The binder, a nanobody, covered a patch on a DUF4936 family protein from Betaproteobacteria where a helix ran through a short loop into a strand. The patch offered small side chains, exposed backbone and several larger hydrophobic groups. All structures and binding effects described here were computed rather than measured, and may be mistaken.

Target sequence: MHPGRRRLFIYYRVDAARAQDALVEVGRMQAALCAHHAGLLAELLRRPGSTDSEVTVMETYMLDAPYGIDERLQAEIEDAAAQALAGWLCGARHVEVFEPCA

Starting nanobody: QVQLVESGGGLVQAGGSLRLSCVVSGSIDGILLMGWYRQAPGKQRELVAAITSGGFEVYVDSVKGRFTISKDNAKKTVYLQMNSLKPEDTADYFCNLKSAGDSFLTVWGQGTQVTVSS

Backbone model:
């Protein structure tokens, strides 16, 4: 796999009491996205050491194409996330674009 | 080195059934998703079905109710049971594997031809 330059790192918080259900829904969303986009790879991460009330979650996305994840695919990911995460978020969903230094 | 080997393709009459198999050879950590894609002449490769390590299944609408994806972790094999086959299902069928962990690996098989005659 040759991951492209534009990669997405997306993070947010979810209520700790409901975190497991939220992670299942996000994982299913990611599986569907990766199935429909054969070159797309995604991971689901969480910050170790959860608080009493909230878990911090990170979604990562990389695409096997030179440019990486373009704005159209990014919008598709965000549309899917809006459906999957309706009512789960504590606060904002932060979308960050990064590229490899070398 | 990881390789995917498909088998089970062939010629079948409309309404018939086939079962495709995809065997993973080599060492691999952290399989996230395995699936079947197909490509008919002159068309782009499209999703047919995919399955996560935890058993969550994804299907394209045109095959729901007719095709079933499954896995056997002990044999490192993914299957596609194709029932009620139609001429529109004629294509090369490719197995795909996605993994995470240290390698972030995407692997394709060589493909197996399925031809459905009227």

Residues were numbered sequentially along each chain, without an antibody scheme. In the starting design, the initial lead, binder L33, Y37, L47 and V58 surrounded A35 of the target helix, while binder F56 lay against target R28 and A31. In CDR3, K98 hydrogen-bonded to the target backbone at C34 and A38, and F104 covered target L41, E43 and M62.

## Mutant 1

In silico, the affinity of the L33T, A50T, F56Y, N96F mutant fell far below that of the starting design. It could not be placed reliably on the target. Binder L33 had rested on target C34 and A35, which a shorter, more polar threonine might cover poorly, but no single cause could be identified.

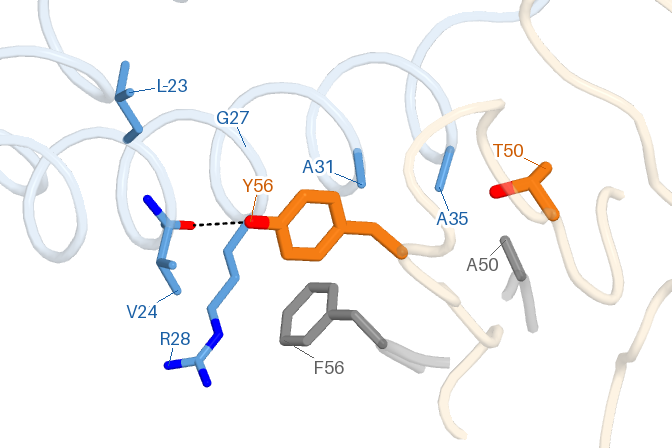
F56Y and A50T near target R28, A31 and A35, with old side chains gray, new ones orange and target residues blue. In every panel, a dashed line is a polar contact in that particular model; only those that persist from model to model count as bonds in the text.

## Mutant 2

With F56W, V58G, G101E and F104R, the nanobody was predicted to grip the target far less well. No dependable complex emerged. Glycine removed the side chain that had met target A32 and A35, and arginine put a charge where phenylalanine had covered target L41 and M62. Both plausibly cost hydrophobic contact.

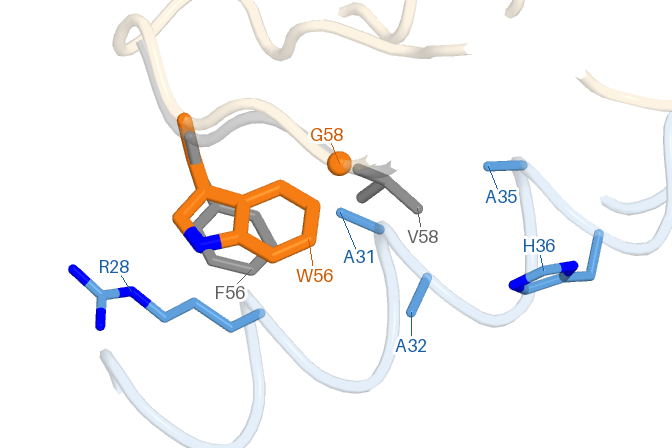
F56W and V58G, laid onto the earlier pose, beside target R28, A31, A32 and A35.

## Mutant 3

The replacements T52M, G54Q and S103R brought a steep decline in computed binding. The mutant's position was uncertain. Binder T52 had only grazed target A31, and the other two residues had lacked stable partners, so the old contacts did not explain the loss.

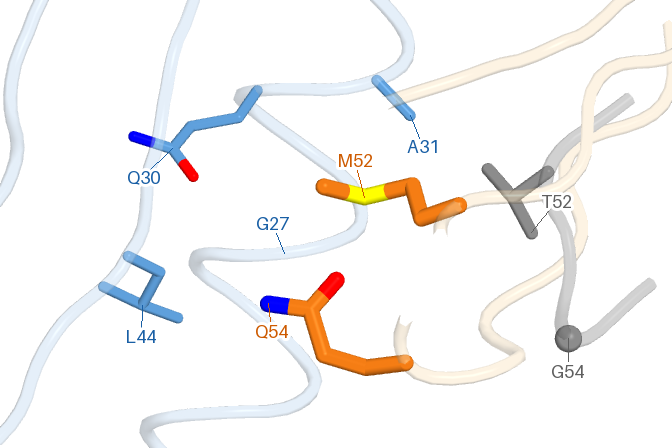
T52M and G54Q near target Q30, A31 and L44.

## Mutant 4

The modelled affinity of the L33K, T52L, F56Y, F104L mutant dropped sharply relative to the current lead. No binding mode was established. Lysine may have been ill suited to the nonpolar contact with target C34 and A35, although the residues covering target R28 and L41 changed too.

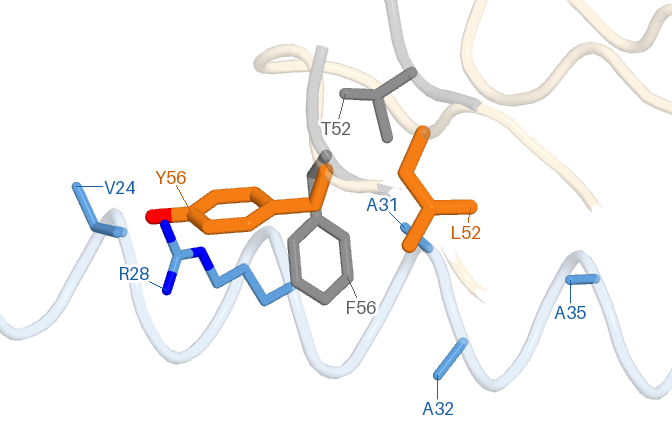
F56Y and T52L, laid onto the earlier pose, near target R28 and A31.

## Mutant 5

Carrying L33N, A50I, F56E and F104I, the binder was expected to hold the target much more weakly. It found no convincing pose. Two hydrophobic residues facing the target helix had become polar, and isoleucine may have crowded target A35, which binder A50 had just reached.

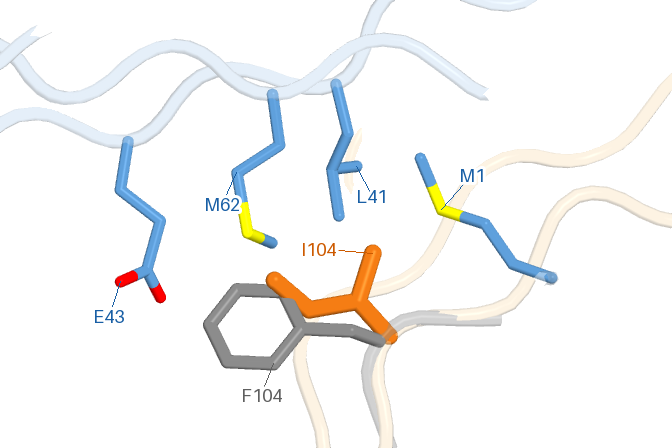
F104I, laid onto the earlier pose, beside target L41, E43 and M62.

## Mutant 6

A100K, F104V and T106N were introduced, and predicted binding improved. Binder T106 had only brushed target M1 and A38, whereas asparagine hydrogen-bonded to the A38 backbone and lay against target L41. Binder V104 retained target L41 and M62 but gave up E43, which K100 scarcely reached. An amide suited to exposed loop backbone was a plausible source of the gain, though it was not isolated. This mutant became the current lead.

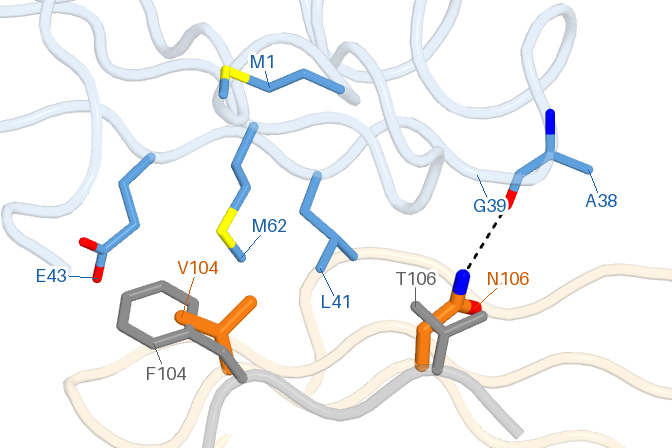
F104V and T106N with target A38, L41 and M62.

## Mutant 7

In silico, T52M, V58Y, K98D and D102R greatly reduced affinity relative to the current lead. The complex could not be modelled with confidence. Binder K98 had stretched across target C34, A38 and L41 and bonded to the A38 backbone. Aspartate, short and unable to donate to a carbonyl, was a likely contributor.

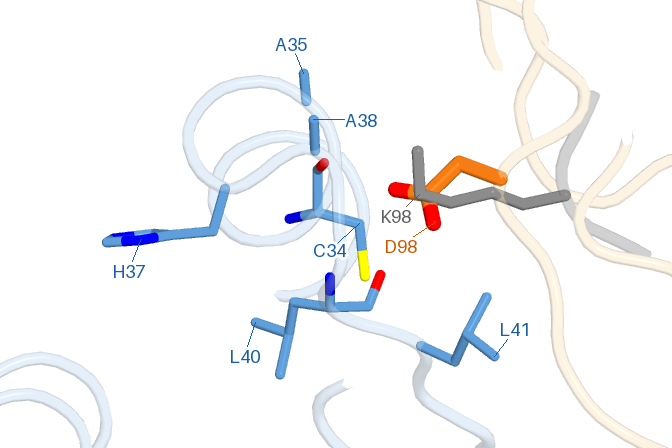
K98D, laid onto the earlier pose, near target C34, A38 and L41.

## Mutant 8

With L33I, F56D and N106I, the predicted grip was much weaker. Binder I33 met target A31 instead of C34 and A35, and D56 exchanged aromatic packing for a salt bridge to target R28. Binder I106 touched target G39 but lost the bond to A38. The salt bridge and new backbone bonds from binder K98 apparently could not compensate.

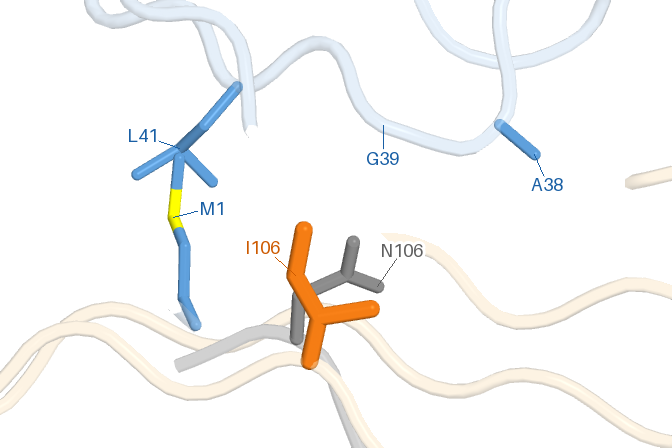
N106I beside target A38, G39 and L41.

## Mutant 9

G54K was combined with the reversions K100A, V104F and N106T, and computed binding declined steeply. Binder K54 found no steady partner, A100 regained target E43, and F104 still covered target L41 and M62. Threonine at 106 lost the bond to target A38, consistent with a useful role for asparagine.

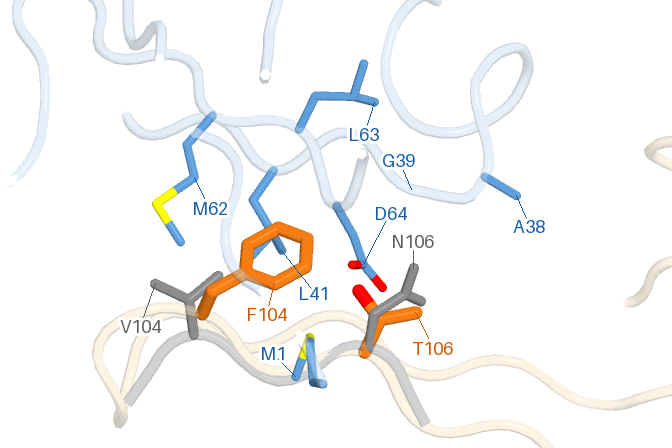
V104F and N106T near target A38, L41 and M62, with the old binder laid onto the new pose.

## Mutant 10

The L33M, A50F, G101S, L105A mutant had far lower modelled affinity than the current lead. Its placement was unresolved. A phenyl ring at binder position 50 may have lacked room beside target A35, particularly with the neighbouring binder L33 also replaced.

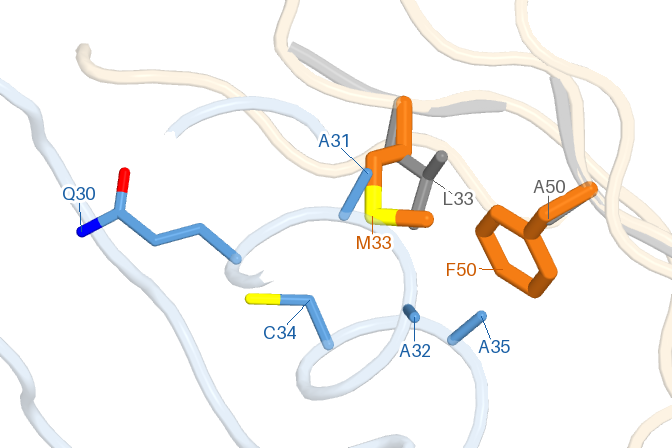
L33M and A50F, laid onto the earlier pose, near target A31, C34 and A35.

## Mutant 11

With F56Y, G101N, D102I and L105Y, the binder was predicted to hold less well. Binder I102 reached target P3 and M62, and Y105 met target M1 and L41, bonding to the latter's backbone. However, binder Y56 lost target A31, N101 lost a backbone bond to target E43, and binder K98 and V104 both left target L41. The new contacts seemed to displace existing ones.

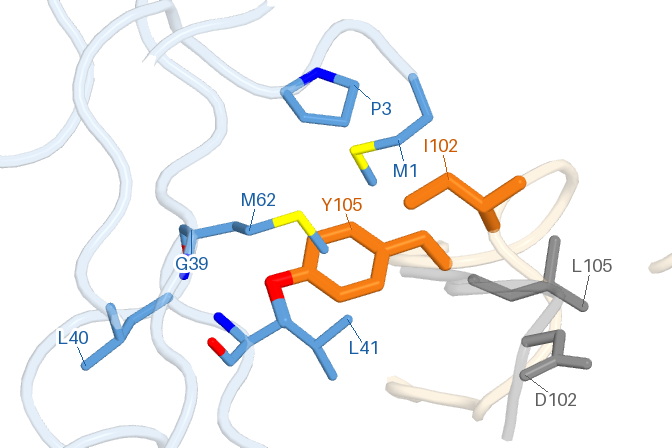
L105Y and D102I with target M1, P3, L41 and M62.

## Mutant 12

The replacements L32H, G54Q, V58A and S103R improved computed binding. The pose shifted. Binder H32 settled against target C34, L41 and A42, where leucine had made only glancing contact. Binder Q54, unlike glycine, reached target L44 and bonded to its backbone. Binder A58 moved from target A35 to A31 and A32, F56 moved to target G27 and L44, and R103 just reached target D64.

Fuller engagement of the strand probably helped, and all four replacements were carried forward. G54Q and S103R had also appeared in mutant 3, suggesting that their surroundings mattered.

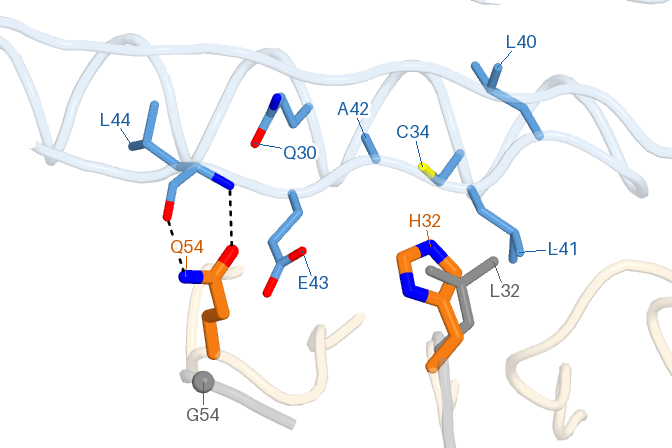
L32H and G54Q near target C34, L41, A42 and L44, with the old binder laid onto the new pose.

## Mutant 13

In silico, the affinity of the E57Y, G101P, R103F mutant fell far below that of the current lead. Binder Y57 stayed peripheral and F103 had no stable partner. Proline gained target L41, M62 and D64, but binder V104 lost target G39 and L41, and binder D102 lost a salt bridge to target R7. Replacing flexible glycine with proline may have distorted CDR3.

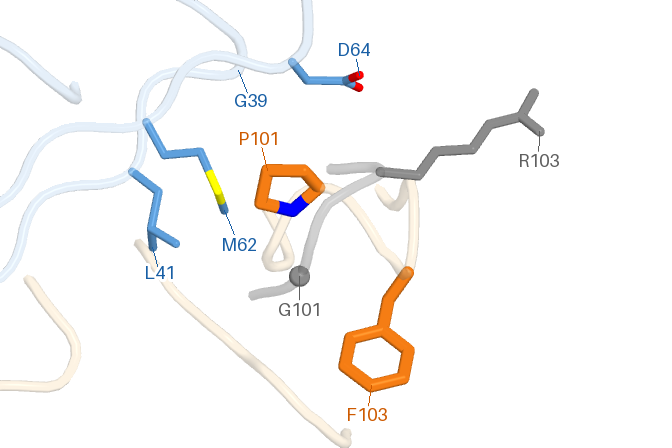
G101P and R103F near target L41, M62 and D64.

## Mutant 14

With G30S, T52M, S99A and L105I, the nanobody was predicted to grip more tightly. Binder T52 had lain on target A31 alone, whereas the longer methionine spanned Q30, A31 and A42, from helix to strand. The other three new residues made no lasting contact, though indirect effects remained possible. Binder K98 also gained bonds to the target backbone at C34, H37 and L40. This mutant became the current lead, although T52M had featured in two earlier losses.

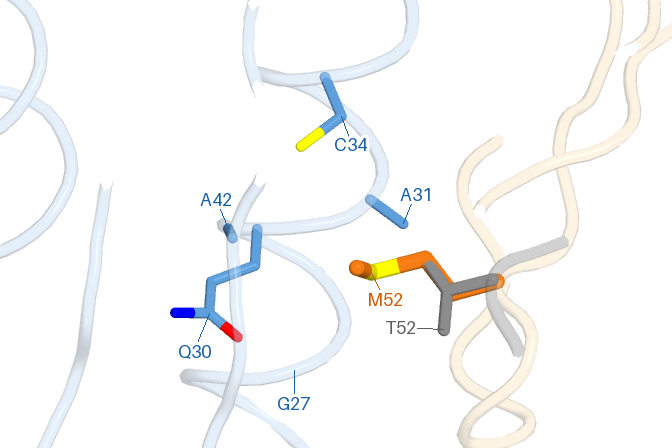
T52M with target Q30, A31 and A42.

## Mutant 15

H32I, L33V, K100T and V104I were introduced, and expected binding declined sharply. Binder V33 kept leucine's partners, but I32 lacked histidine's bond to the target A42 backbone. Binder T100 bonded to target D64 instead of covering L41 and M62, and I104 also left target L41. Binder K98 traded its newly gained bonds for one to target A35. Poorer coverage of the strand and loop probably contributed.

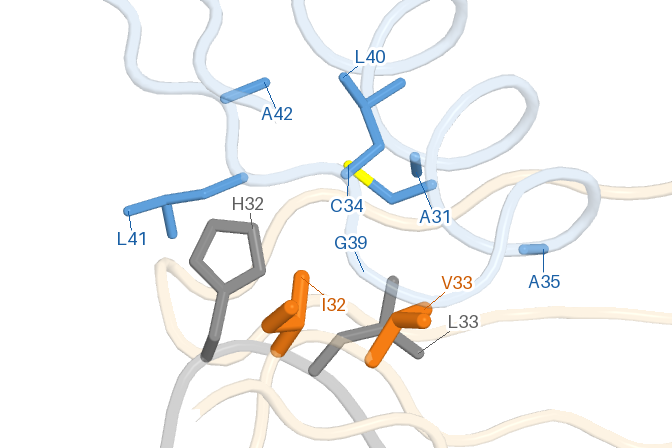
H32I and L33V beside target C34, A35, L41 and A42.

## Mutant 16

The modelled affinity of the F56N, K100R, R103S, N106D mutant declined relative to the current lead. Binder R100 preserved lysine's contacts, while N56 bonded to the target G27 backbone but lost L44. Serine forfeited the salt bridge that binder R103 now made with target D64. Aspartate, lacking asparagine's donor group, lost the bond to target A38, and binder K98 lost backbone bonds as well.

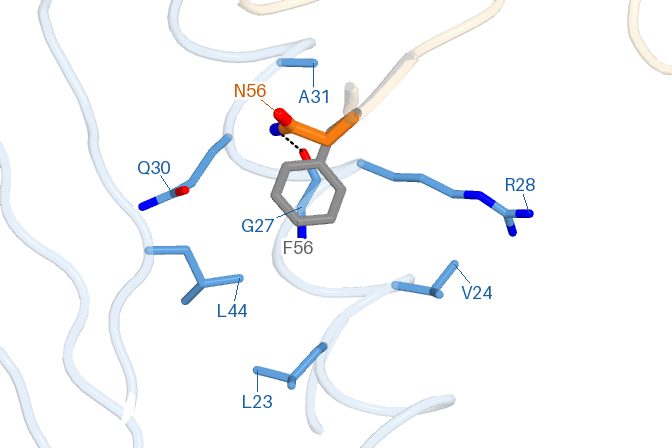
F56N near target G27 and L44.

## Mutant 17

With L33I, F56Y, K100Y and R103K, the predicted hold weakened. Binder I33 and Y56 added target A31 and V24, respectively, while Y100 left target M62 for M1 and G39. Binder K103 did not keep the salt bridge to target D64, and K98 lost its bonds to target C34, H37 and L40. These polar losses apparently outweighed the added contacts.

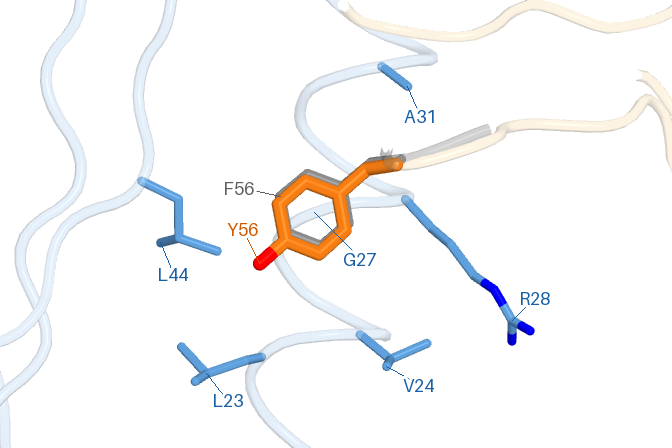
F56Y beside target V24, G27 and L44.

## Mutant 18

The replacements M52Q, Q54Y, A58L and R103N produced a large decline in computed binding. No reliable pose remained. All four original residues had engaged the target. Leucine may have been too bulky against target A31 and A32, and neutral asparagine could not form a salt bridge with target D64.

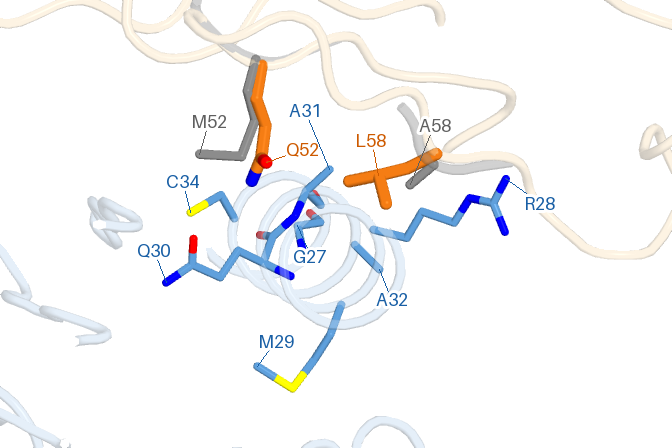
M52Q and A58L, laid onto the earlier pose, near target Q30, A31 and A32.

## The resulting interface

Mutant 14 was the best design overall, with predicted binding far better than that of the starting nanobody. It combined the replacements of mutants 6, 12 and 14.

Final sequence: QVQLVESGGGLVQAGGSLRLSCVVSGSIDSIHLMGWYRQAPGKQRELVAAIMSQGFEAYVDSVKGRFTISKDNAKKTVYLQMNSLKPEDTADYFCNLKAKGDRVINVWGQGTQVTVSS

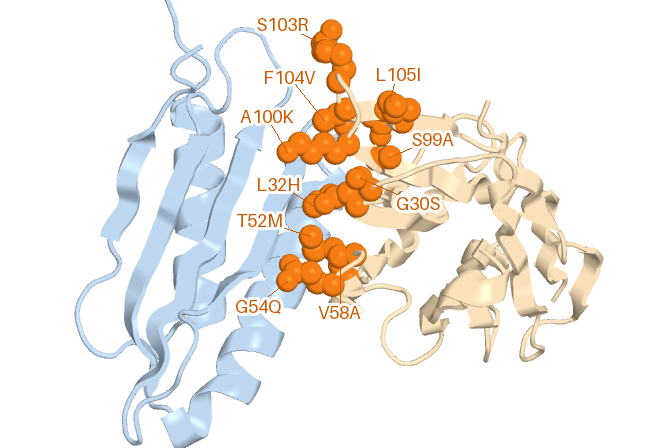
The whole final complex, with the target pale blue, the binder pale orange and side chains differing from the start as orange spheres.

Because replacements always came in groups, preferences at single positions remained inferences. Against the target helix, the predictions favored close nonpolar packing, with binder L33, Y37 and L47 around target A35 and small alanines at binder positions 50 and 58. Binder M52 and F56 bridged helix and strand. Every mutant that replaced L33, A50 or F56 fared worse, even when the replacement was conservative.

Along the target loop and strand, the predictions favored side chains able to hydrogen-bond to exposed backbone: binder K98 and N106 around target A38, H32 at target A42, and Q54 at target L44. Binder V104 and the long side chain of K100 covered target L41, while binder R103 paired with target D64. The predictions disfavored combinations with acidic residues at binder positions 56, 98 or 106, bulk at 50 or 58, or proline at 101, and they gave little reward for new contacts gained at the expense of these backbone bonds and the cover over target L41.